Q: The target is an S-protein homolog from Salvia: MIFKILFLITLSHLLLQTSARNCFLTNEYTVHVVTFLPEDSPPLEFHCASGNDDLGNHKLTSYATEFTWSFCENIAHNTLFFCTLRWGTKKRSVDVFKSSQSDKCSTGTCVWAAEEDGIYFSNNPPAYNKEFDWET

The starting minibinder is: WRRFRRMLRLARRLLRMLLAFQASGSRQVLRKRARAMIRMARRMLKQMRRRRKRRKKNSKRSRKIEKKMKKEMRKILKELYMIKIALQ

Co-folded model of the target and the binder:
């Protein structure tokens, strides 16, 4: 009897630790914003936010460096994150995650990359495609 | 520039080896190797940038070689980054 109670308490602790890292009833996503801009060019500067969270301003100078965050989709399936990216005089606003288009991130990982000619996206690296030009 | 060319060839060789092991190796070991290669490649790019800043006089040919070497190192870095993400 005592050993069964101790086993249940230990198993309960282990299960609680495991479930504390997972989203309750929704999917977890990770978004990456990465620079593939030359390190000897202007830095990639950007601001990201959602309706509830301001992720702040960021500056990336070294090639292939990133800003990344993870989140749980809300139960109402109306999560939106957006970023405004700037490179010198170039600018582009991007919805980097939208619940209505969550199948675009079906792997749970979205990579948004700034390149000299525009903004690229991957859900399944190394596959990788241009989604937007920089704004003129 | 001979030193940078030799290191660039080594980085390409290591990248090809990492890609060949992707299907058979431990994901954690491959991820650690990719991170180490990324750090090495970034240090090489930083060294190339500092060399250019210190030189007062560059031939047109020398500048073309430097640009080509930086471009190749960036290509390797991009591939390593994508492998790192895929291994998470």
């Amino acid at each position: 009897m005592i050993f069964k109670i101790l086993f249940l308490i230990t198993l309960s602790h282990l299960l609680l630790q495991t479930s504390a890292r997972n989203c309750f009833l929704t999917n977890e996503y990770t978004v990456h914003v990465v620079t593939f801009l030359p390190e000897d060019s202007p830095p990639l500067e950007f601001h990201c936010a959602s309706g509830n969270d301001d992720l702040g301003n960021h500056k990336l100078t070294s090639y292939a460096t990133e800003f990344t965050w993870s989140f749980c989709e809300n139960i109402a399936h109306n999560t939106l994150f957006f970023c405004t990216l700037r490179w010198g005089t170039k600018k582009r606003s991007v919805d980097v995650f939208k619940s209505s288009q969550s199948d675009k991130c079906s792997t749970g990982t979205c990579v948004w990359a700034a390149e000299e000619d525009g903004i690229y996206f991957s859900n399944n690296p190394p596959a990788y495609n241009k989604e937007f030009d920089w704004e003129t | 520039w001979r030193r940078f060319r030799r290191m660039l060839r080594l980085a390409r060789r290591l990248l090809r080896m990492l890609l060949a092991f992707q299907a058979s190796g431990s994901r954690q070991v491959l991820r650690k190797r990719a991170r180490a290669m990324i750090r090495m490649a970034r240090r090489m790019l930083k060294q190339m940038r500092r060399r250019r800043k210190r030189r007062k006089k560059n031939s047109k040919r020398s500048r073309k070689i430097e640009k080509k070497m930086k471009k190749e190192m960036r290509k390797i870095l991009k591939e390593l980054y994508m492998i790192k993400i895929a291994l998470q």

A: All structures and binding effects discussed here are predictions, not measurements.

Q: How would R74W, L77R and K84M change the binder's engagement with the target?

A: They weaken predicted engagement, so the starting design stays as the baseline. Binder R74 forms salt bridges with target E39 and D40, which tryptophan cannot do. The new R77 pairs with E39, but binder R42 loses its hydrogen bonds to the target backbone, and M84 makes no lasting contact. Removing the charge at 74 may be the cost, though this candidate doesn't isolate it.

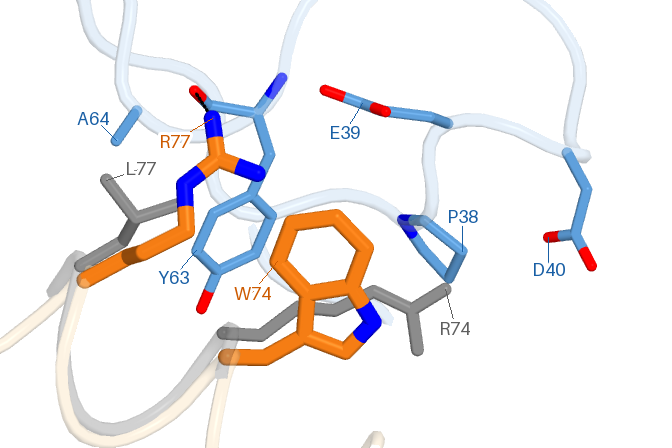
R74W and L77R beside target E39, D40 and Y63, with old side chains gray, new ones orange and target residues blue. Only one of the repeated predictions is pictured each time, with dashes for its possible hydrogen bonds; the discussion ignores those that don't recur across predictions.

Q: How would R74S, M82V and A86Y change the interaction?

A: They likely wouldn't change its predicted strength, and the baseline stays. The binder shifts, S74 gives up the salt bridges, and V82 keeps target F36 and Y128 but loses P125 and P126. The large Y86 spreads over target V111 and P125 and hydrogen-bonds to the backbone of T109, S122 and N123. Those gains may offset the losses.

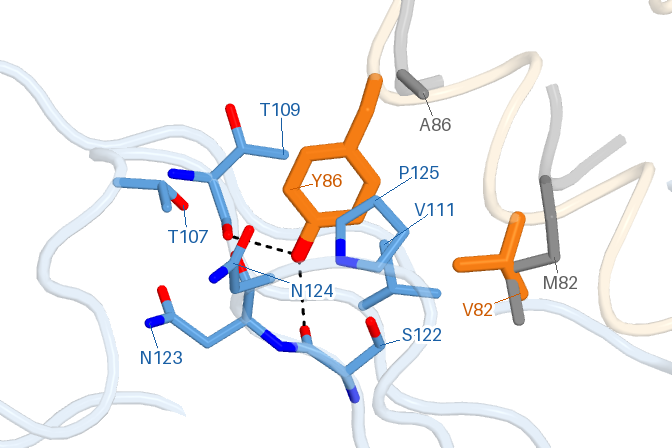
A86Y and M82V, with target T109, V111, S122, N123 and P125.

Q: Do R42L, R74A and K78R reduce the binder's affinity?

A: Yes, they reduce predicted affinity and are dropped. Binder R78 keeps the salt bridge to target E115 and adds a hydrogen bond to Y128. However, the L42 side chain cannot hydrogen-bond to the target backbone, A74 cannot pair with target E39 and D40, and the binder sits differently. The lost polar contacts plausibly outweigh the new one.

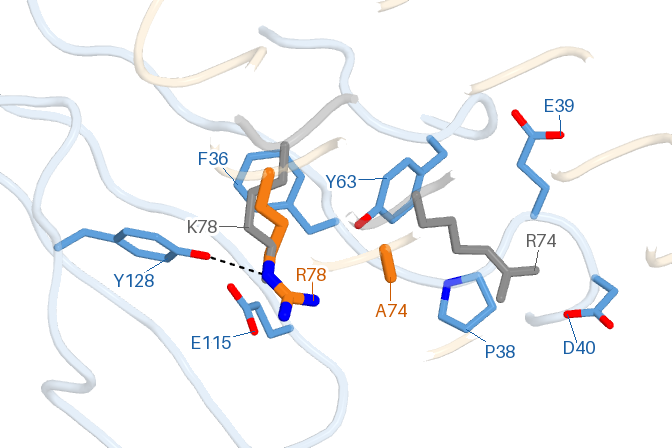
K78R and R74A among target F36, E39, D40, Y63, E115 and Y128.

Q: Good or bad for binding: R33Q, R42Q and A86K?

A: Good, by prediction, and this candidate becomes the baseline. Binder Q42 keeps a hydrogen bond to the backbone of target Y63, while giving up A64 and T65. Binder position 33 has no lasting contact before or after, and K86 only grazes target P125, where alanine rested. Elsewhere, binder Y81 and I85 both gain contact with target V111. That nonpolar packing may help, but no single substitution can take the credit.

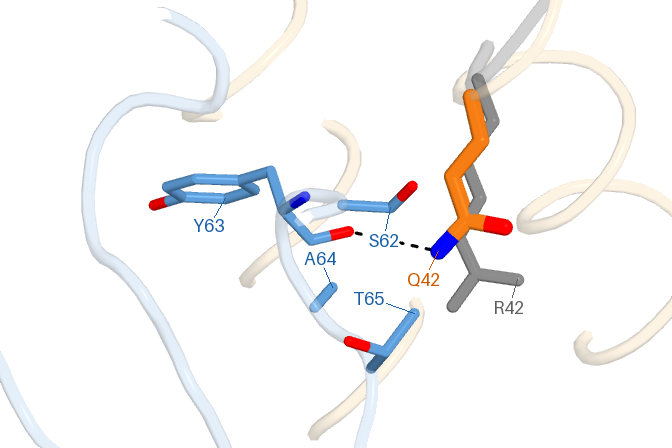
R42Q next to target S62, Y63, A64 and T65.

Q: Is the Y81L candidate worse at binding than the baseline?

A: No, it is predicted to be equivalent, and Y81 stays. The tyrosine, on helix 3, lies against target V34, F36, E66 and V111 and hydrogen-bonds to E66. Leucine keeps V34 and F36 and adds A64, while binder K78 gains a hydrogen bond to target Y128. In this setting, the bond to E66 appears dispensable.

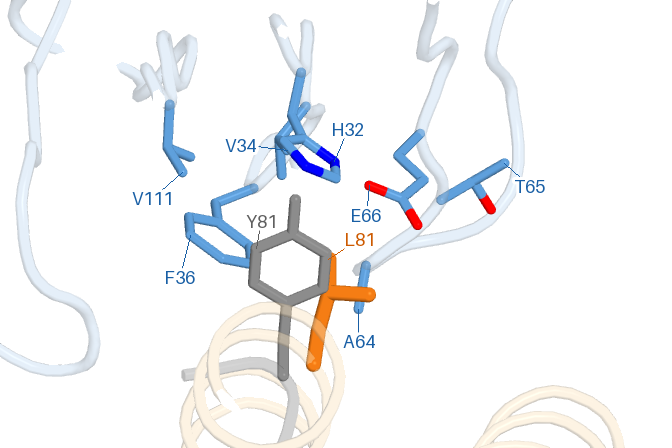
Y81L with target V34, F36, A64, E66 and V111.

Q: What happens to binding if we go with K86A?

A: Nothing really; predicted binding is roughly unchanged, and K86 stays. Either side chain just brushes target P125. Since this reverses A86K, the earlier gain probably owes more to R33Q, R42Q or both.

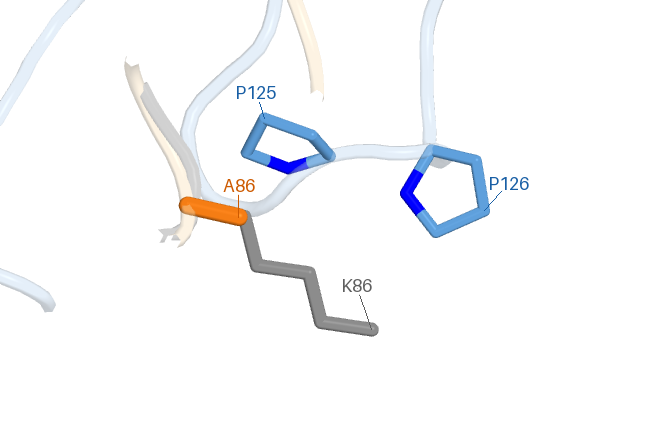
K86A near target P125 and P126.

Q: How would L45S change engagement?

A: It weakens modelled engagement, so L45 is kept. This helix 2 leucine rests against target E39. Serine hydrogen-bonds to E39 instead, and binder L77 loses contact with target A64. An exposed hydrogen bond competes with water, so it may be a poor trade for leucine's packing.

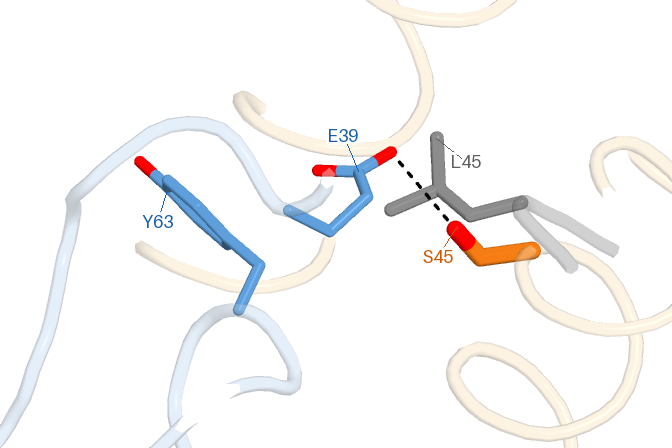
L45S beside target E39 and Y63.

Q: How would Q88S change the interaction?

A: It is predicted to make little difference, and the baseline stands. Q88, the binder's last residue, hydrogen-bonds to target H32, whereas the shorter serine makes no lasting contact. Chain ends are often mobile, which may be why this bond counts for little.

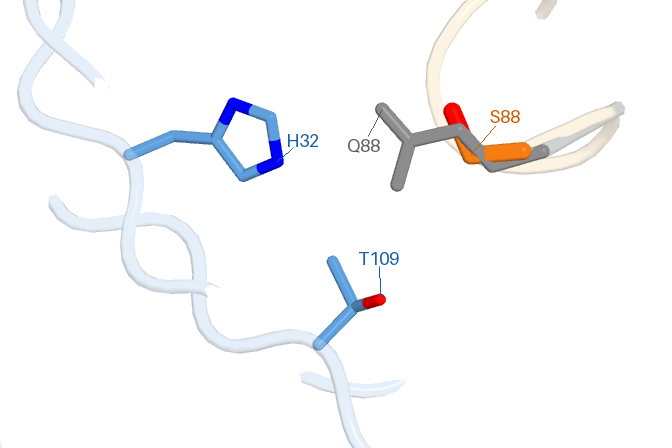
Q88S near target H32 and T109.

Q: Do R74F, M82F and K84H reduce affinity?

A: Yes, computed affinity falls, and none is kept. Binder F74 still lies against target P38 and Y63 but forfeits the salt bridges to E39 and D40. H84 likewise loses the bridge that the baseline's K84 makes to target E66. F82 keeps methionine's partners and adds target P126. The missing charge pairs seem the likeliest cause.

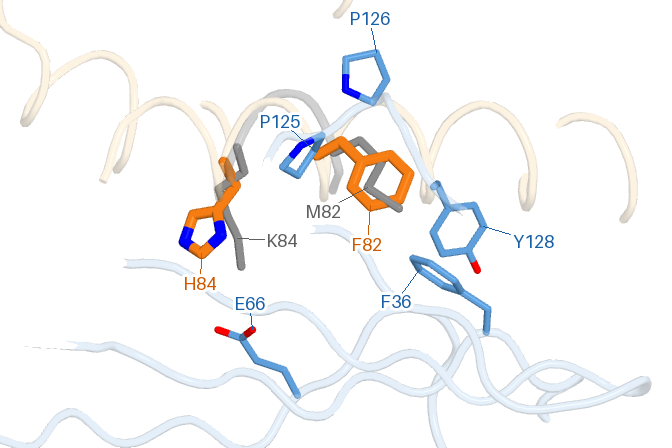
M82F and K84H with target F36, E66, P125, P126 and Y128.

Q: Good or bad for binding: Q42R, K78A and Y81S?

A: Bad, according to the predictions, so the baseline holds. Binder R42 regains its hydrogen bond to the backbone of target A64, but A78 loses the salt bridge to target E115. The small S81 touches only target F36, giving up V34, E66 and V111. Either loss could matter, as could undoing R42Q.

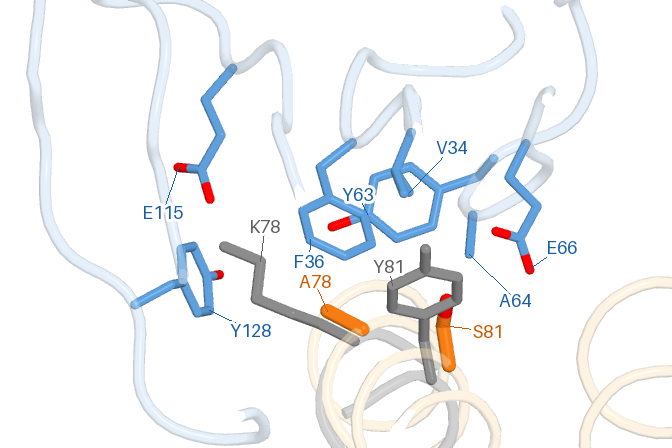
Y81S and K78A with target V34, F36, Y63, E66 and E115.

Q: Is the candidate with M82F alone worse than the baseline?

A: No, its predicted binding is about equal, and M82 stays. Both side chains nestle against target F36, P125 and Y128, a patch that seems to accept different hydrophobic shapes. This points to R74F, K84H or both as the trouble in the earlier candidate containing M82F.

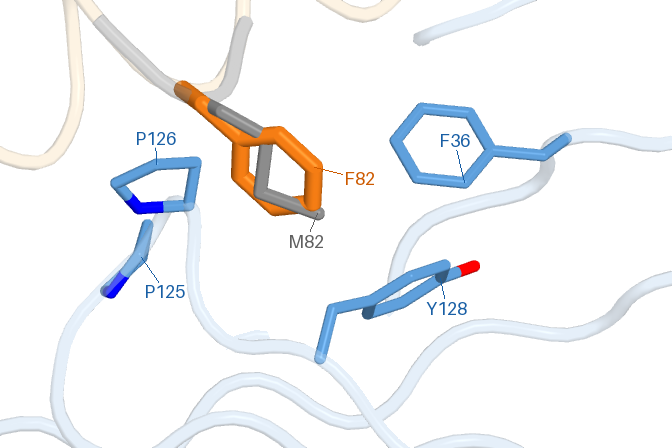
M82F beside target F36, P125, P126 and Y128.

Q: What happens to binding with A11Q?

A: It is predicted to improve, and A11Q joins the baseline. Position 11 is on the binder's first helix, and neither alanine nor glutamine has any persistent contact with the target. The contacts don't explain this gain.

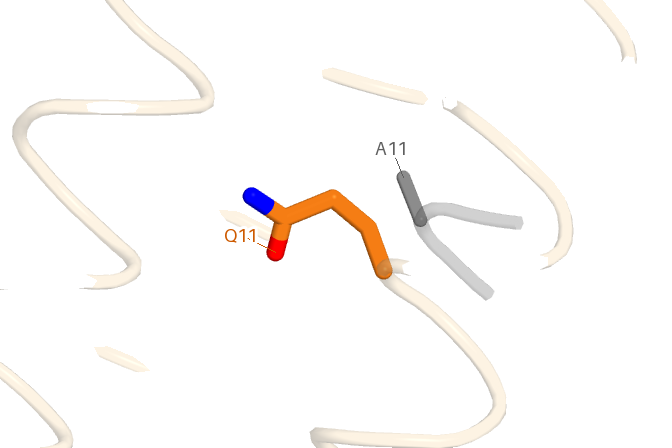
A11Q on the binder, with no target residue close enough to draw.

Q: How would L10M, S26K and Y81L change engagement?

A: They greatly weaken predicted engagement and are discarded. Binder positions 10, in helix 1, and 26, in a loop, stay off the interface. L81 again loses target E66 and V111 and picks up A64, just as when Y81L alone made little difference. The contacts therefore don't account for so large a drop. The other substitutions, or their combination with L81 and Q11, may affect the binder's own fold.

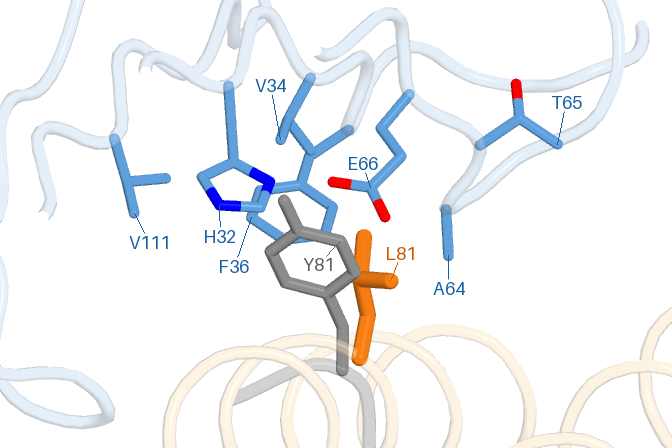
Y81L among target V34, F36, A64, E66 and V111.

Q: How would K68R change the interaction?

A: No real change is predicted, so K68 remains. The substitution preserves the positive charge at a helix 3 position where neither side chain engages the target.

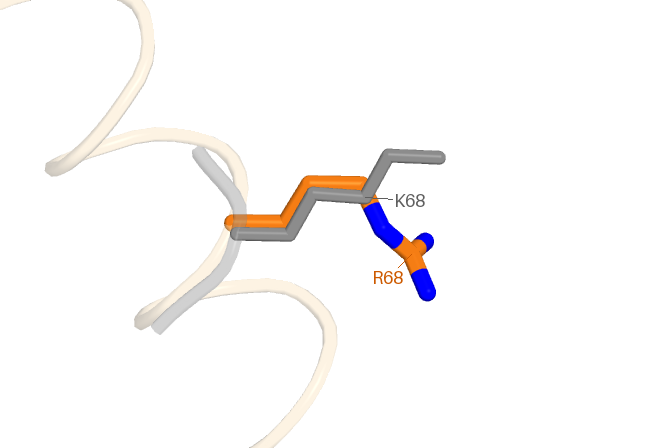
K68R on the binder, with no target residue near enough to show.

Q: Does K86F reduce affinity?

A: Yes, it is expected to, and K86 is retained. Like lysine, phenylalanine only skims target P125, so the contacts offer no clear reason. A large hydrophobic ring left with little to cover may be unfavorable, but bulk alone is a doubtful explanation, since tyrosine here found many partners in an earlier, shifted candidate.

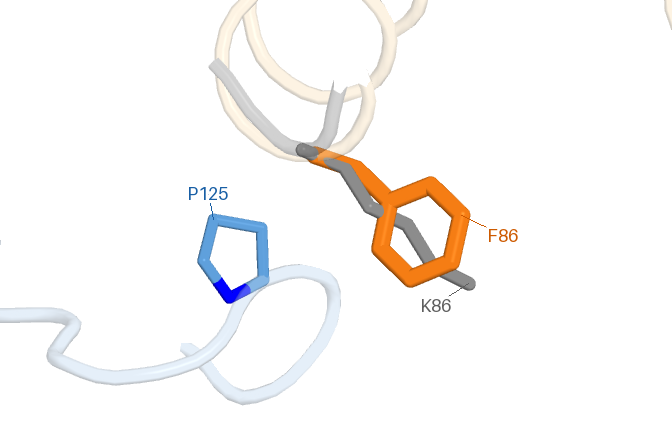
K86F near target P125.

Q: Good or bad for binding: Q42M, L45F and I85Q?

A: Very bad, as modelled, and the baseline is unchanged. Binder M42 touches target T65 but loses the hydrogen bond to the Y63 backbone, while F45 still rests on target E39. Q85 keeps isoleucine's neighbors and hydrogen-bonds to target H32, yet it sets a polar amide against nonpolar V111 and P125. Binder L77, M82 and Q88 also lose their respective contacts with target A64, P125 and H32. Poorer hydrophobic packing is a plausible cause, though the substitutions can't be separated.

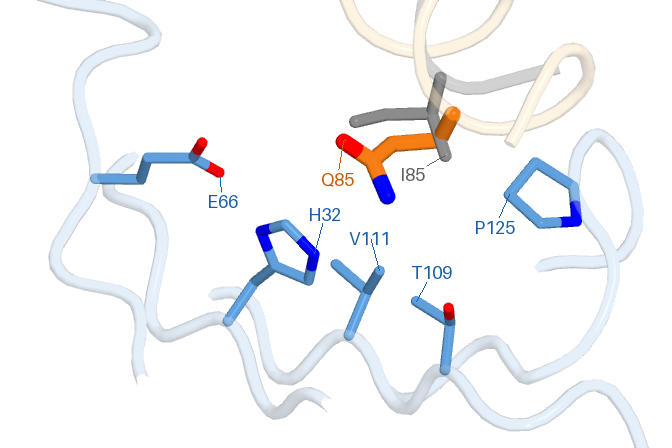
I85Q beside target H32, V111 and P125.

Q: Is the candidate with K32H, Y81S and I85W worse than the baseline?

A: No, it is computed to be about the same, and it isn't adopted. Binder position 32 has no lasting target contact either way. S81 keeps only target F36, but W85 reaches across V34, F36, E66, V111 and P125 and takes over the hydrogen bond to E66. Tryptophan seems to fill in for the tyrosine one helical turn away, even as binder M82 loses target F36 and P125.

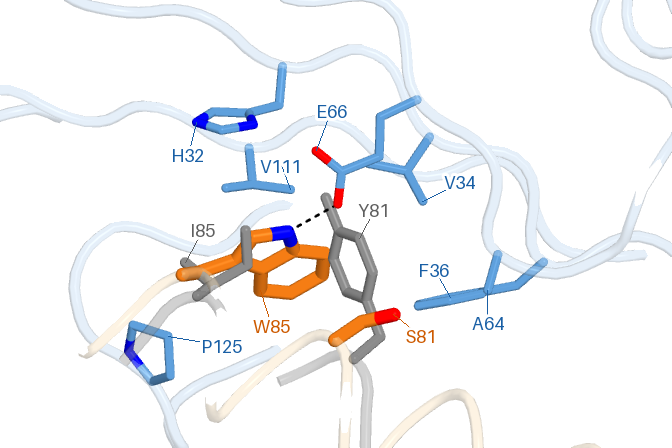
I85W and Y81S with target V34, F36, E66, V111 and P125.

Q: What happens to binding if we go with L14T?

A: Predicted binding stays roughly where it is, and L14 is kept. Threonine is smaller and more polar, but neither residue at this helix 1 position holds a contact with the target.

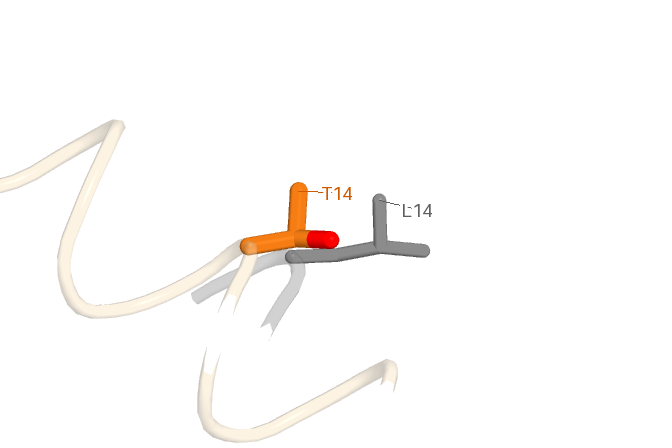
L14T on the binder, with no target residue within drawing range.

Q: Which design comes out best overall?

A: The baseline carrying A11Q, R33Q, R42Q and A86K, which is predicted to bind far better than the start: WRRFRRMLRLQRRLLRMLLAFQASGSRQVLRKQARAMIRMAQRMLKQMRRRRKRRKKNSKRSRKIEKKMKKEMRKILKELYMIKIKLQ

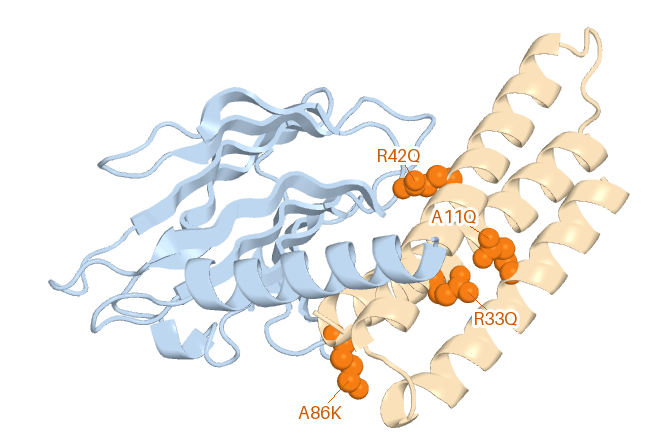
The final complex, with the target pale blue, the binder pale orange and the side chains that differ from the start as orange spheres.

Q: What does this target want from a binder?

A: The predictions favor a helix that combines positive charges with a hydrophobic face. On binder helix 3, K70 pairs with target D40, R74 with E39 and D40, K78 with E115, and K84 with E66. Binder L77, Y81, M82 and I85 cover a surface that includes target V34, F36, Y63, V111, P125 and Y128. There is some latitude in shape: position 82 accepts phenylalanine, and tryptophan at 85 appears to make up for a small residue at 81. On helix 2, they favor leucine over serine at 45, and the best design has a glutamine at 42 that bonds to the target backbone.

They argue against removing the charge at 74 or shrinking 81 to serine without compensating contacts, and perhaps against a polar residue at 85, though all of that rests on combined substitutions. Phenylalanine at 86 is disfavored on its own. Positions away from the interface also deserve attention, since the predictions favor glutamine at 11 without any lasting contact with the target.